The target is bovine growth arrest and DNA damage-inducible protein GADD45 beta: MTLEELVACDNAAQKMQTVSAAVEELLVAAQLQDRLTVGVYESAKLMNVDPDSVVLCLLAIDEEEEDDIALQIHFTLIQSFCCENDIDIVRVSGMQRLAQLLGEPAETQGTTEARDLHCLLVTNPHTDTWKSHGLVEVASYCEESRGNNQWVPYISLQER

The starting nanobody, numbered sequentially, is: QVQLVESGGGLVQAGGSLRLSCAASGFTSGAIAMGWYRQAPGKEREFVAAIIRIRGSTYYADSVKGRFTISRDNAKNTVYLQMNSLKPEDTAVYYCAVYGYSESSSGRYRWYWGQGTQVTVSS

This is the structural model for those sequences.
């Protein structure tokens, strides 16, 4: 392994840590300001009604769920829609961390039903100039990834 | 065991300044987000400003950008809102809001709210 390969591996790990923190900050900020739509069904409805309000789409799935054919079909349709509408889209892992950040129950008990976290939309429903600091970094990551032919880049939200 | 202690509200003339503070305690790993919401009579509670611990990023409602500044003191787990160039439209009860994790939160982040402090801006 060359020195250049070692530096490249370290830079990739640092970039992942940076973009993961940006996603976490972005999701908290969006939720605080009512700019987060949660759920595959809810997201599809918003994309059909007001796609211009959508600034980022997150498709969340862990390895255990990757052979769920119905979910993969939904993901394929959502990805196609995002590409046609120039919506930045990322694939995210770390469903337990995601649930923790968004305030979902650690286990399902009582009458409260957990939200479907497989698709999240960050929205700007007004013509304001809102931008999360994290959104800028995630958008930059998406642009860099497209330059490397990775149109749906991957982000890991693993606990640190 | 979570406690939010607010201070700094009051009566001020338009164009004046106030500084709100909110000291938070009882969080296991500290607050992930701290901020302020406000509610005027007959209106819904609205977002004012927040600071996110993860990266120290700050966020403001469009109506307060350039006039209000949020900051935090991590050692005291305290958030401040410096309100300058106050307008009569800023009259409201201001609520400290904390999104955090405590032993009693059952493994999830939760919202905690202060009692509110009145800010009145006379014309």
């Amino acid at each position: 392994m060359t020195l250049e390969e070692l530096v490249a591996c370290d830079n990739a790990a640092q970039k992942m840590q940076t973009v993961s923190a940006a996603v976490e900050e972005l999701l908290v900020a969006a939720q605080l300001q009512d700019r987060l739509t949660v759920g595959v069904y809810e997201s599809a409805k918003l994309m059909n009604v007001d796609p211009d309000s959508v600034v980022l789409c997150l498709l969340a799935i862990d390895e255990e769920e990757e052979d769920d054919i119905a979910l993969q079909i939904h993901f394929t349709l959502i990805q196609s829609f995002c590409c046609e509408n120039d919506i930045d889209i990322v694939r995210v892992s770390g469903m337990q961390r995601l649930a923790q950040l968004l305030g979902e129950p650690a286990e399902t008990q009582g009458t409260t039903e957990a939200r479907d976290l497989h698709c999240l939309l960050v929205t700007n429903p007004h013509t304001d100039t809102w931008k999360s600091h994290g959104l800028v970094e995630v958008a930059s990551y998406c642009e860099e990834s497209r330059g490397n032919n990775q149109w749906v880049p991957y982000i890991s939200l693993q606990e640190r | 065991q979570v406690q939010l202690v607010e201070s700094g509200g009051g009566l001020v003339q338009a164009g004046g300044s106030l500084r709100l503070s909110c000291a938070a305690s009882g969080f296991t790993s500290g607050a992930i987000a701290m901020g302020w919401y406000r509610q005027a009579p007959g209106k819904e509670r609205e977002f004012v400003a927040a600071i996110i611990r993860i990266r120290g990023s700050t966020y403001y409602a469009d109506s307060v950008k350039g006039r209000f500044t949020i900051s935090r003191d991590n050692a005291k787990n305290t958030v401040y809102l410096q309100m300058n160039s106050l307008k009569p439209e800023d009259t409201a009860v201001y609520y400290c809001a904390v999104y955090g994790y405590s032993e009693s939160s059952s493994g999830r982040y939760r919202w905690y709210w202060g009692q509110g402090t009145q800010v009145t801006v006379s014309s």

None of these binders has been made or tested, so every structure and outcome is a prediction.

What does R55Y/G107R do to the starting design?

Prediction: The variant underperforms in silico. Originally, R55 in CDR2 rests against target A22 and E25 and forms a salt bridge with E137, while G107 in CDR3 grazes target Q100. The variant has no reliable docking position, and neither mutation can be singled out.

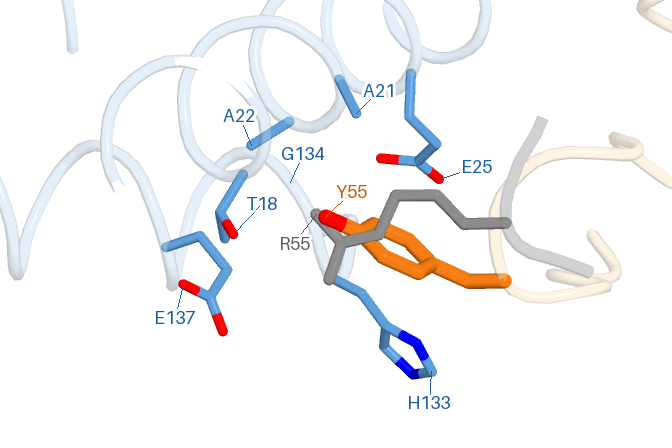
R55Y near target A22, E25 and E137, with the old side chain gray, the new one orange and target residues blue. Only one of the repeated predictions is pictured each time, with dashes for its possible hydrogen bonds; the text follows the consensus of the predictions, so the two can differ.

What about G107R alone?

Prediction: It is expected to bind more weakly, so the starting design remains the incumbent. The light touch on target Q100 gives way to an uncertain placement. A second arginine beside binder R108 may crowd the loop with positive charge.

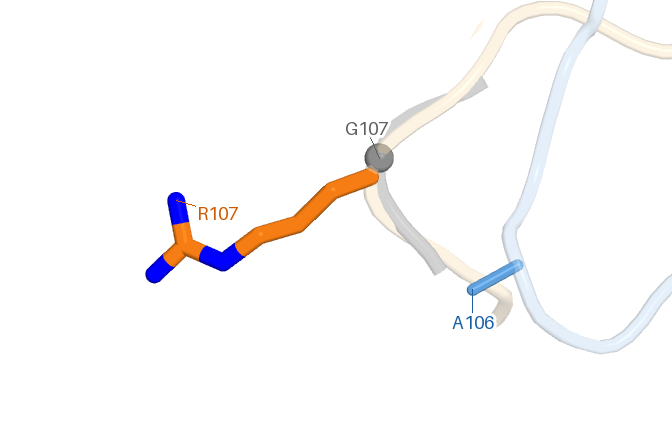
G107R near target A106.

How does S57L in CDR2 fare?

Prediction: It underperforms in silico. The small serine fits against target E25 and H133, whereas the leucine variant finds no convincing fit. A larger, nonpolar side chain may not suit this polar spot.

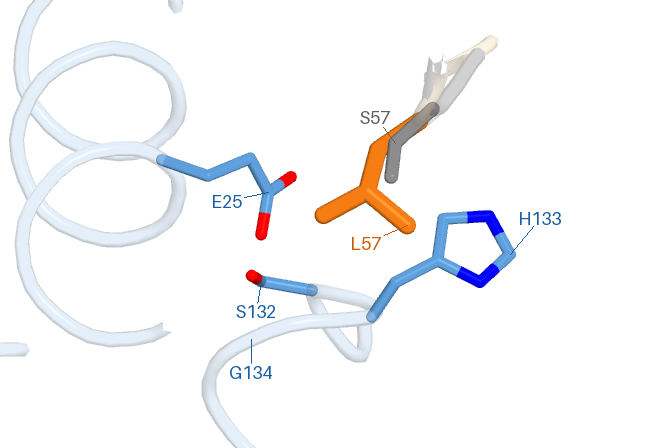
S57L laid onto the earlier design's pose, near target E25 and H133.

What happens with G107R/R108I?

Prediction: This variant is predicted to bind far more tightly and becomes the incumbent. R107 hydrogen-bonds through its own backbone to target Q100 and also bonds to the backbone of target R160. I108 lies against target Q100 and G103, where R108 met only G103, although binder R55 loses its packing on target A22 and E25. Since G107R alone did worse, isoleucine makes the difference here, perhaps by replacing a neighboring charge with a compact nonpolar surface.

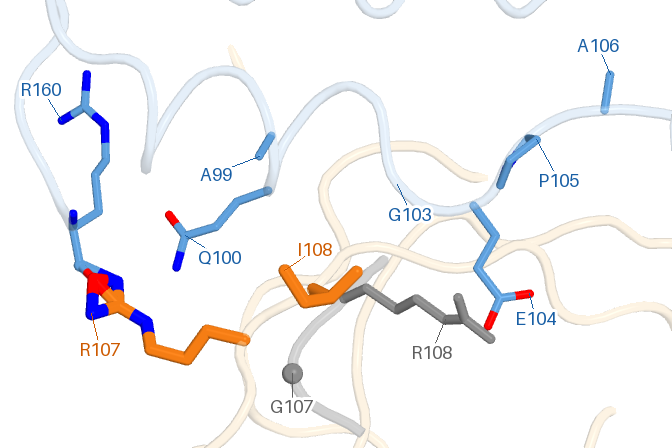
G107R/R108I near target Q100, G103 and R160.

How does I108F compare?

Prediction: It underperforms badly in silico. Isoleucine sits against target Q100 and G103, but with phenylalanine the model cannot place the binder with confidence. The rigid ring may be too bulky where this target helix ends.

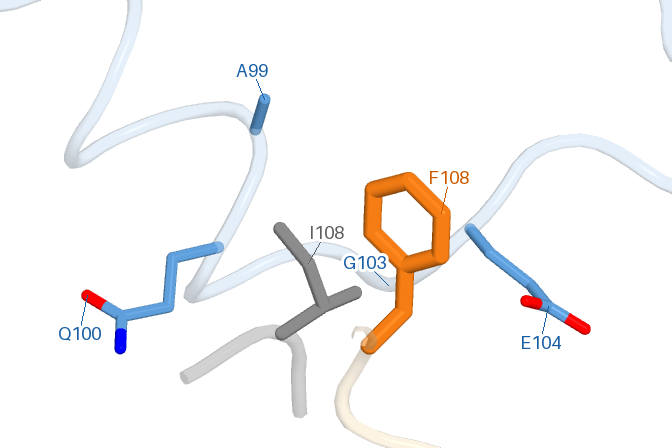
I108F near target Q100 and G103.

What is the effect of R107P?

Prediction: Weaker binding is predicted. Proline only brushes target Q100, and the hydrogen bonds to Q100 and R160 disappear, although binder R55 regains its packing on target A22 and E25. Proline has neither a backbone NH nor a polar side chain, which plausibly explains the loss.

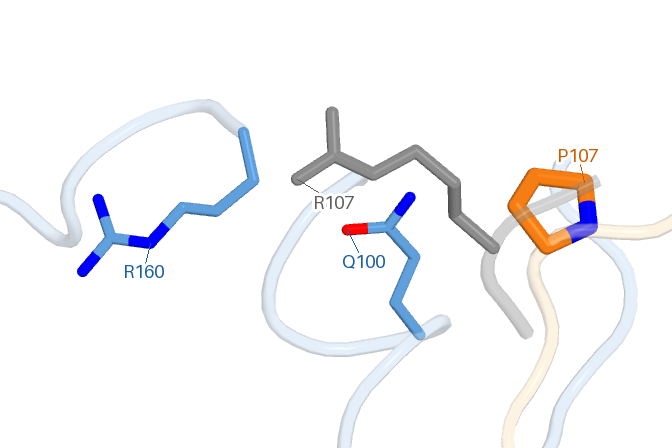
R107P near target Q100 and R160.

What does I52S in CDR2 do?

Prediction: The variant is predicted to bind far more weakly. I52 covers target E25, V28, A29 and L32, a largely nonpolar helix face. With serine, probably too small and polar to cover it, no dependable complex emerges.

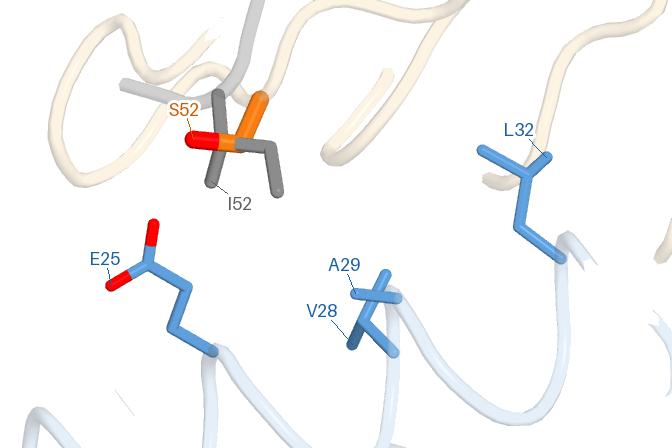
I52S near target E25, V28, A29 and L32.

What comes of W111F in CDR3?

Prediction: It outperforms the incumbent in silico and replaces it. Both rings press on target L32, and binder R55 recovers its packing on target E25. The smaller ring may sit more comfortably, though the contacts barely explain the gain.

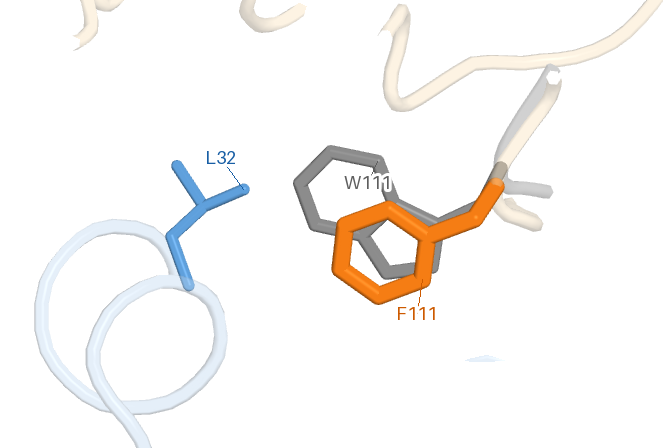
W111F beside target L32.

How does I52S fare with F111 in place?

Prediction: It again falls far behind in silico. Isoleucine lies across target E25, V28 and A29, and the serine variant has no settled position. The repeat supports a need for nonpolar bulk here.

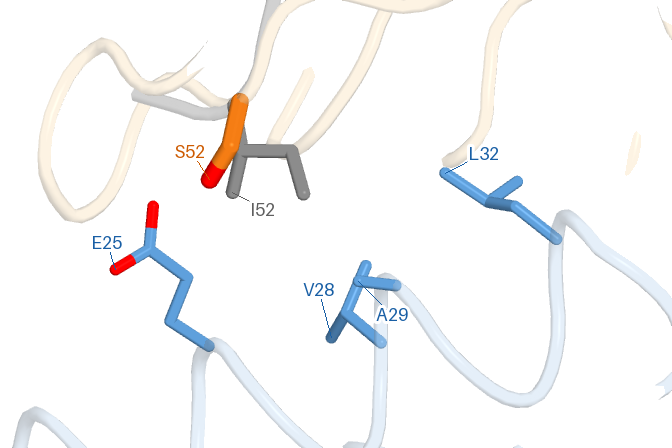
I52S near target E25, V28, A29 and L32.

And F111N?

Prediction: Much weaker binding is expected. Phenylalanine leans on target L32, while the asparagine variant cannot be docked reliably. A small amide is probably a poor partner for a leucine that either aromatic ring can cover.

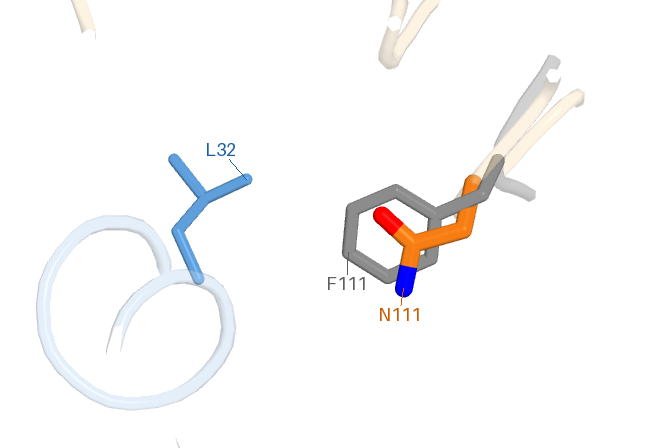
F111N laid onto the earlier design's pose, beside target L32.

What does R107G/I108L change?

Prediction: The pair underperforms in silico. Glycine keeps the backbone hydrogen bond to target Q100 but loses the bond to R160. Leucine retains isoleucine's contacts with target G103 and E104 and adds A99, while binder S57 loses a hydrogen bond to target E25. The lost bonds may outweigh the added packing, but the mutations' effects cannot be separated.

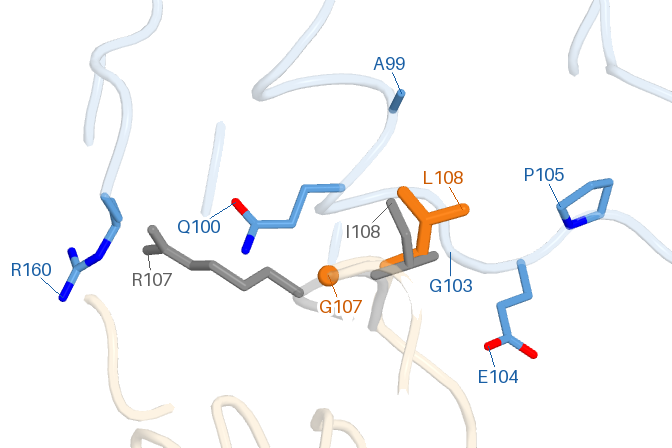
R107G/I108L near target A99, Q100, G103, E104 and R160.

What does R55Y do by itself on the incumbent?

Prediction: It is predicted to bind more tightly and becomes the new incumbent. Tyrosine gives up the salt bridge to target E137, but keeps the packing on A22 and E25, adds H133 and hydrogen-bonds to the backbone of A22. This apparently outweighs binder S57 and Y59 losing their packing on target E25, and Y59 its hydrogen bond to S132. The earlier setback with R55Y may therefore reflect its pairing with G107R while R108 was still present.

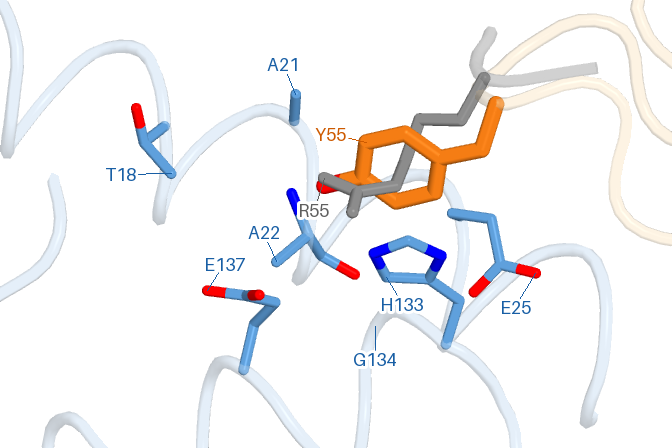
R55Y near target A22, E25, H133 and E137.

How does Y59W in CDR2 perform?

Prediction: It underperforms by a wide margin in silico. Both residues hydrogen-bond to target E25 and touch A29, Q33 and S132. Tryptophan also reaches target W130 and K131, but loses the hydrogen bond to the H133 backbone. Tyrosine's hydroxyl seems to matter more than the extra surface.

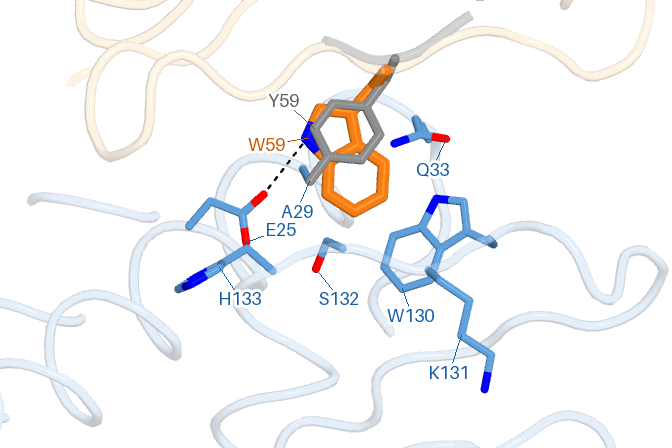
Y59W near target E25, W130, K131, S132 and H133.

What about Y101F in CDR3?

Prediction: Predicted binding is essentially unchanged, and the incumbent stays. Neither ring makes lasting contact with the target, so the hydroxyl probably has little to contribute.

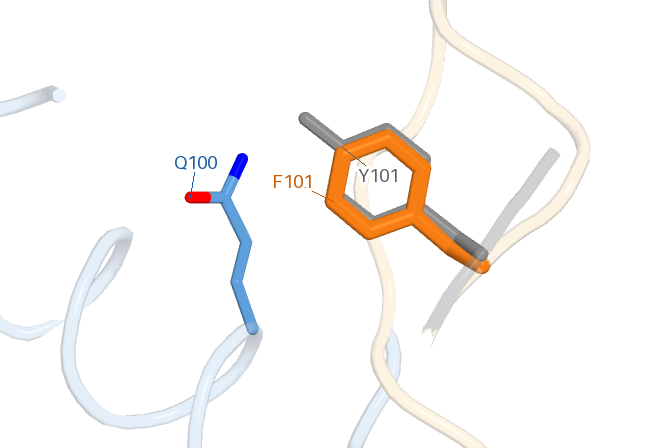
Y101F near target Q100.

What is the outcome of Y55T?

Prediction: The variant is expected to bind far more weakly. Threonine hydrogen-bonds to target E25 but loses tyrosine's bond to A22 and its packing on A22, E25 and H133. The binder shifts, and its I52 comes away from target V28, A29 and L32. A long side chain at position 55, whether tyrosine or arginine, may help hold CDR2 in place.

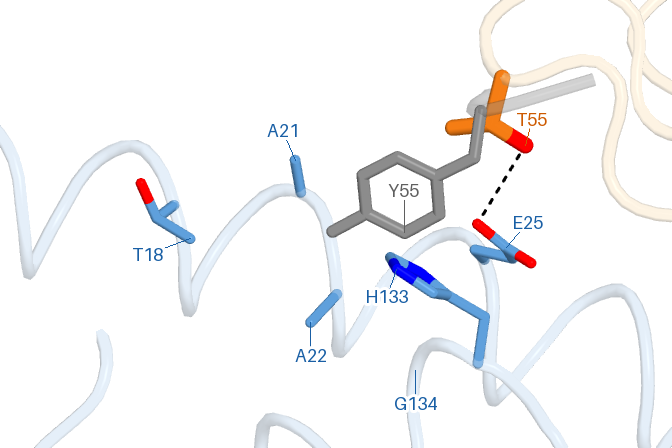
Y55T near target A22, E25 and H133.

The best design carries R55Y/G107R/R108I/W111F, has a confidently modelled interface and far outperforms the start in silico: QVQLVESGGGLVQAGGSLRLSCAASGFTSGAIAMGWYRQAPGKEREFVAAIIRIYGSTYYADSVKGRFTISRDNAKNTVYLQMNSLKPEDTAVYYCAVYGYSESSSRIYRFYWGQGTQVTVSS

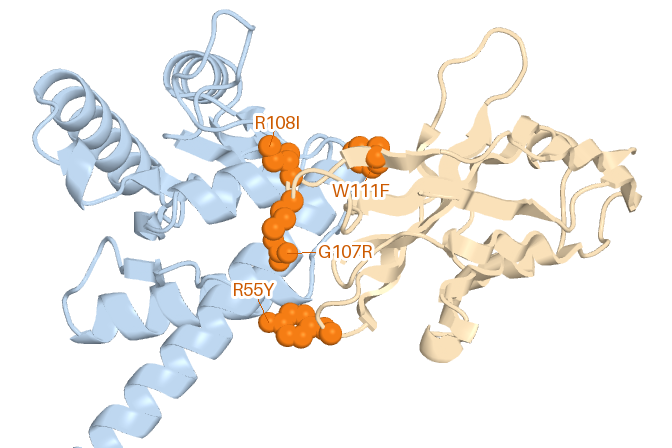
The whole final complex, with the target pale blue, the binder pale orange and the side chains that differ from the start as orange spheres.

What does this target want from a binder?

The predictions favor nonpolar cover for the target helix face bearing V28, A29 and L32, supplied by isoleucine at binder position 52 and an aromatic ring at 111, preferably phenylalanine. Around target A22, E25 and H133, they favor tyrosines at 55 and 59, which combine packing with hydrogen bonds to the target backbone, and a small serine at 57. Near target Q100 to E104, they favor isoleucine at 108 together with arginine at 107. Binder I32, Y37, F47, I54, Y99 and Y109 also contact the target in the model, but were never varied.

The predictions argue against small polar residues at 52, 55 and 111, against leucine at 57, tryptophan at 59 and phenylalanine at 108, and against proline at 107 or arginines at both 107 and 108.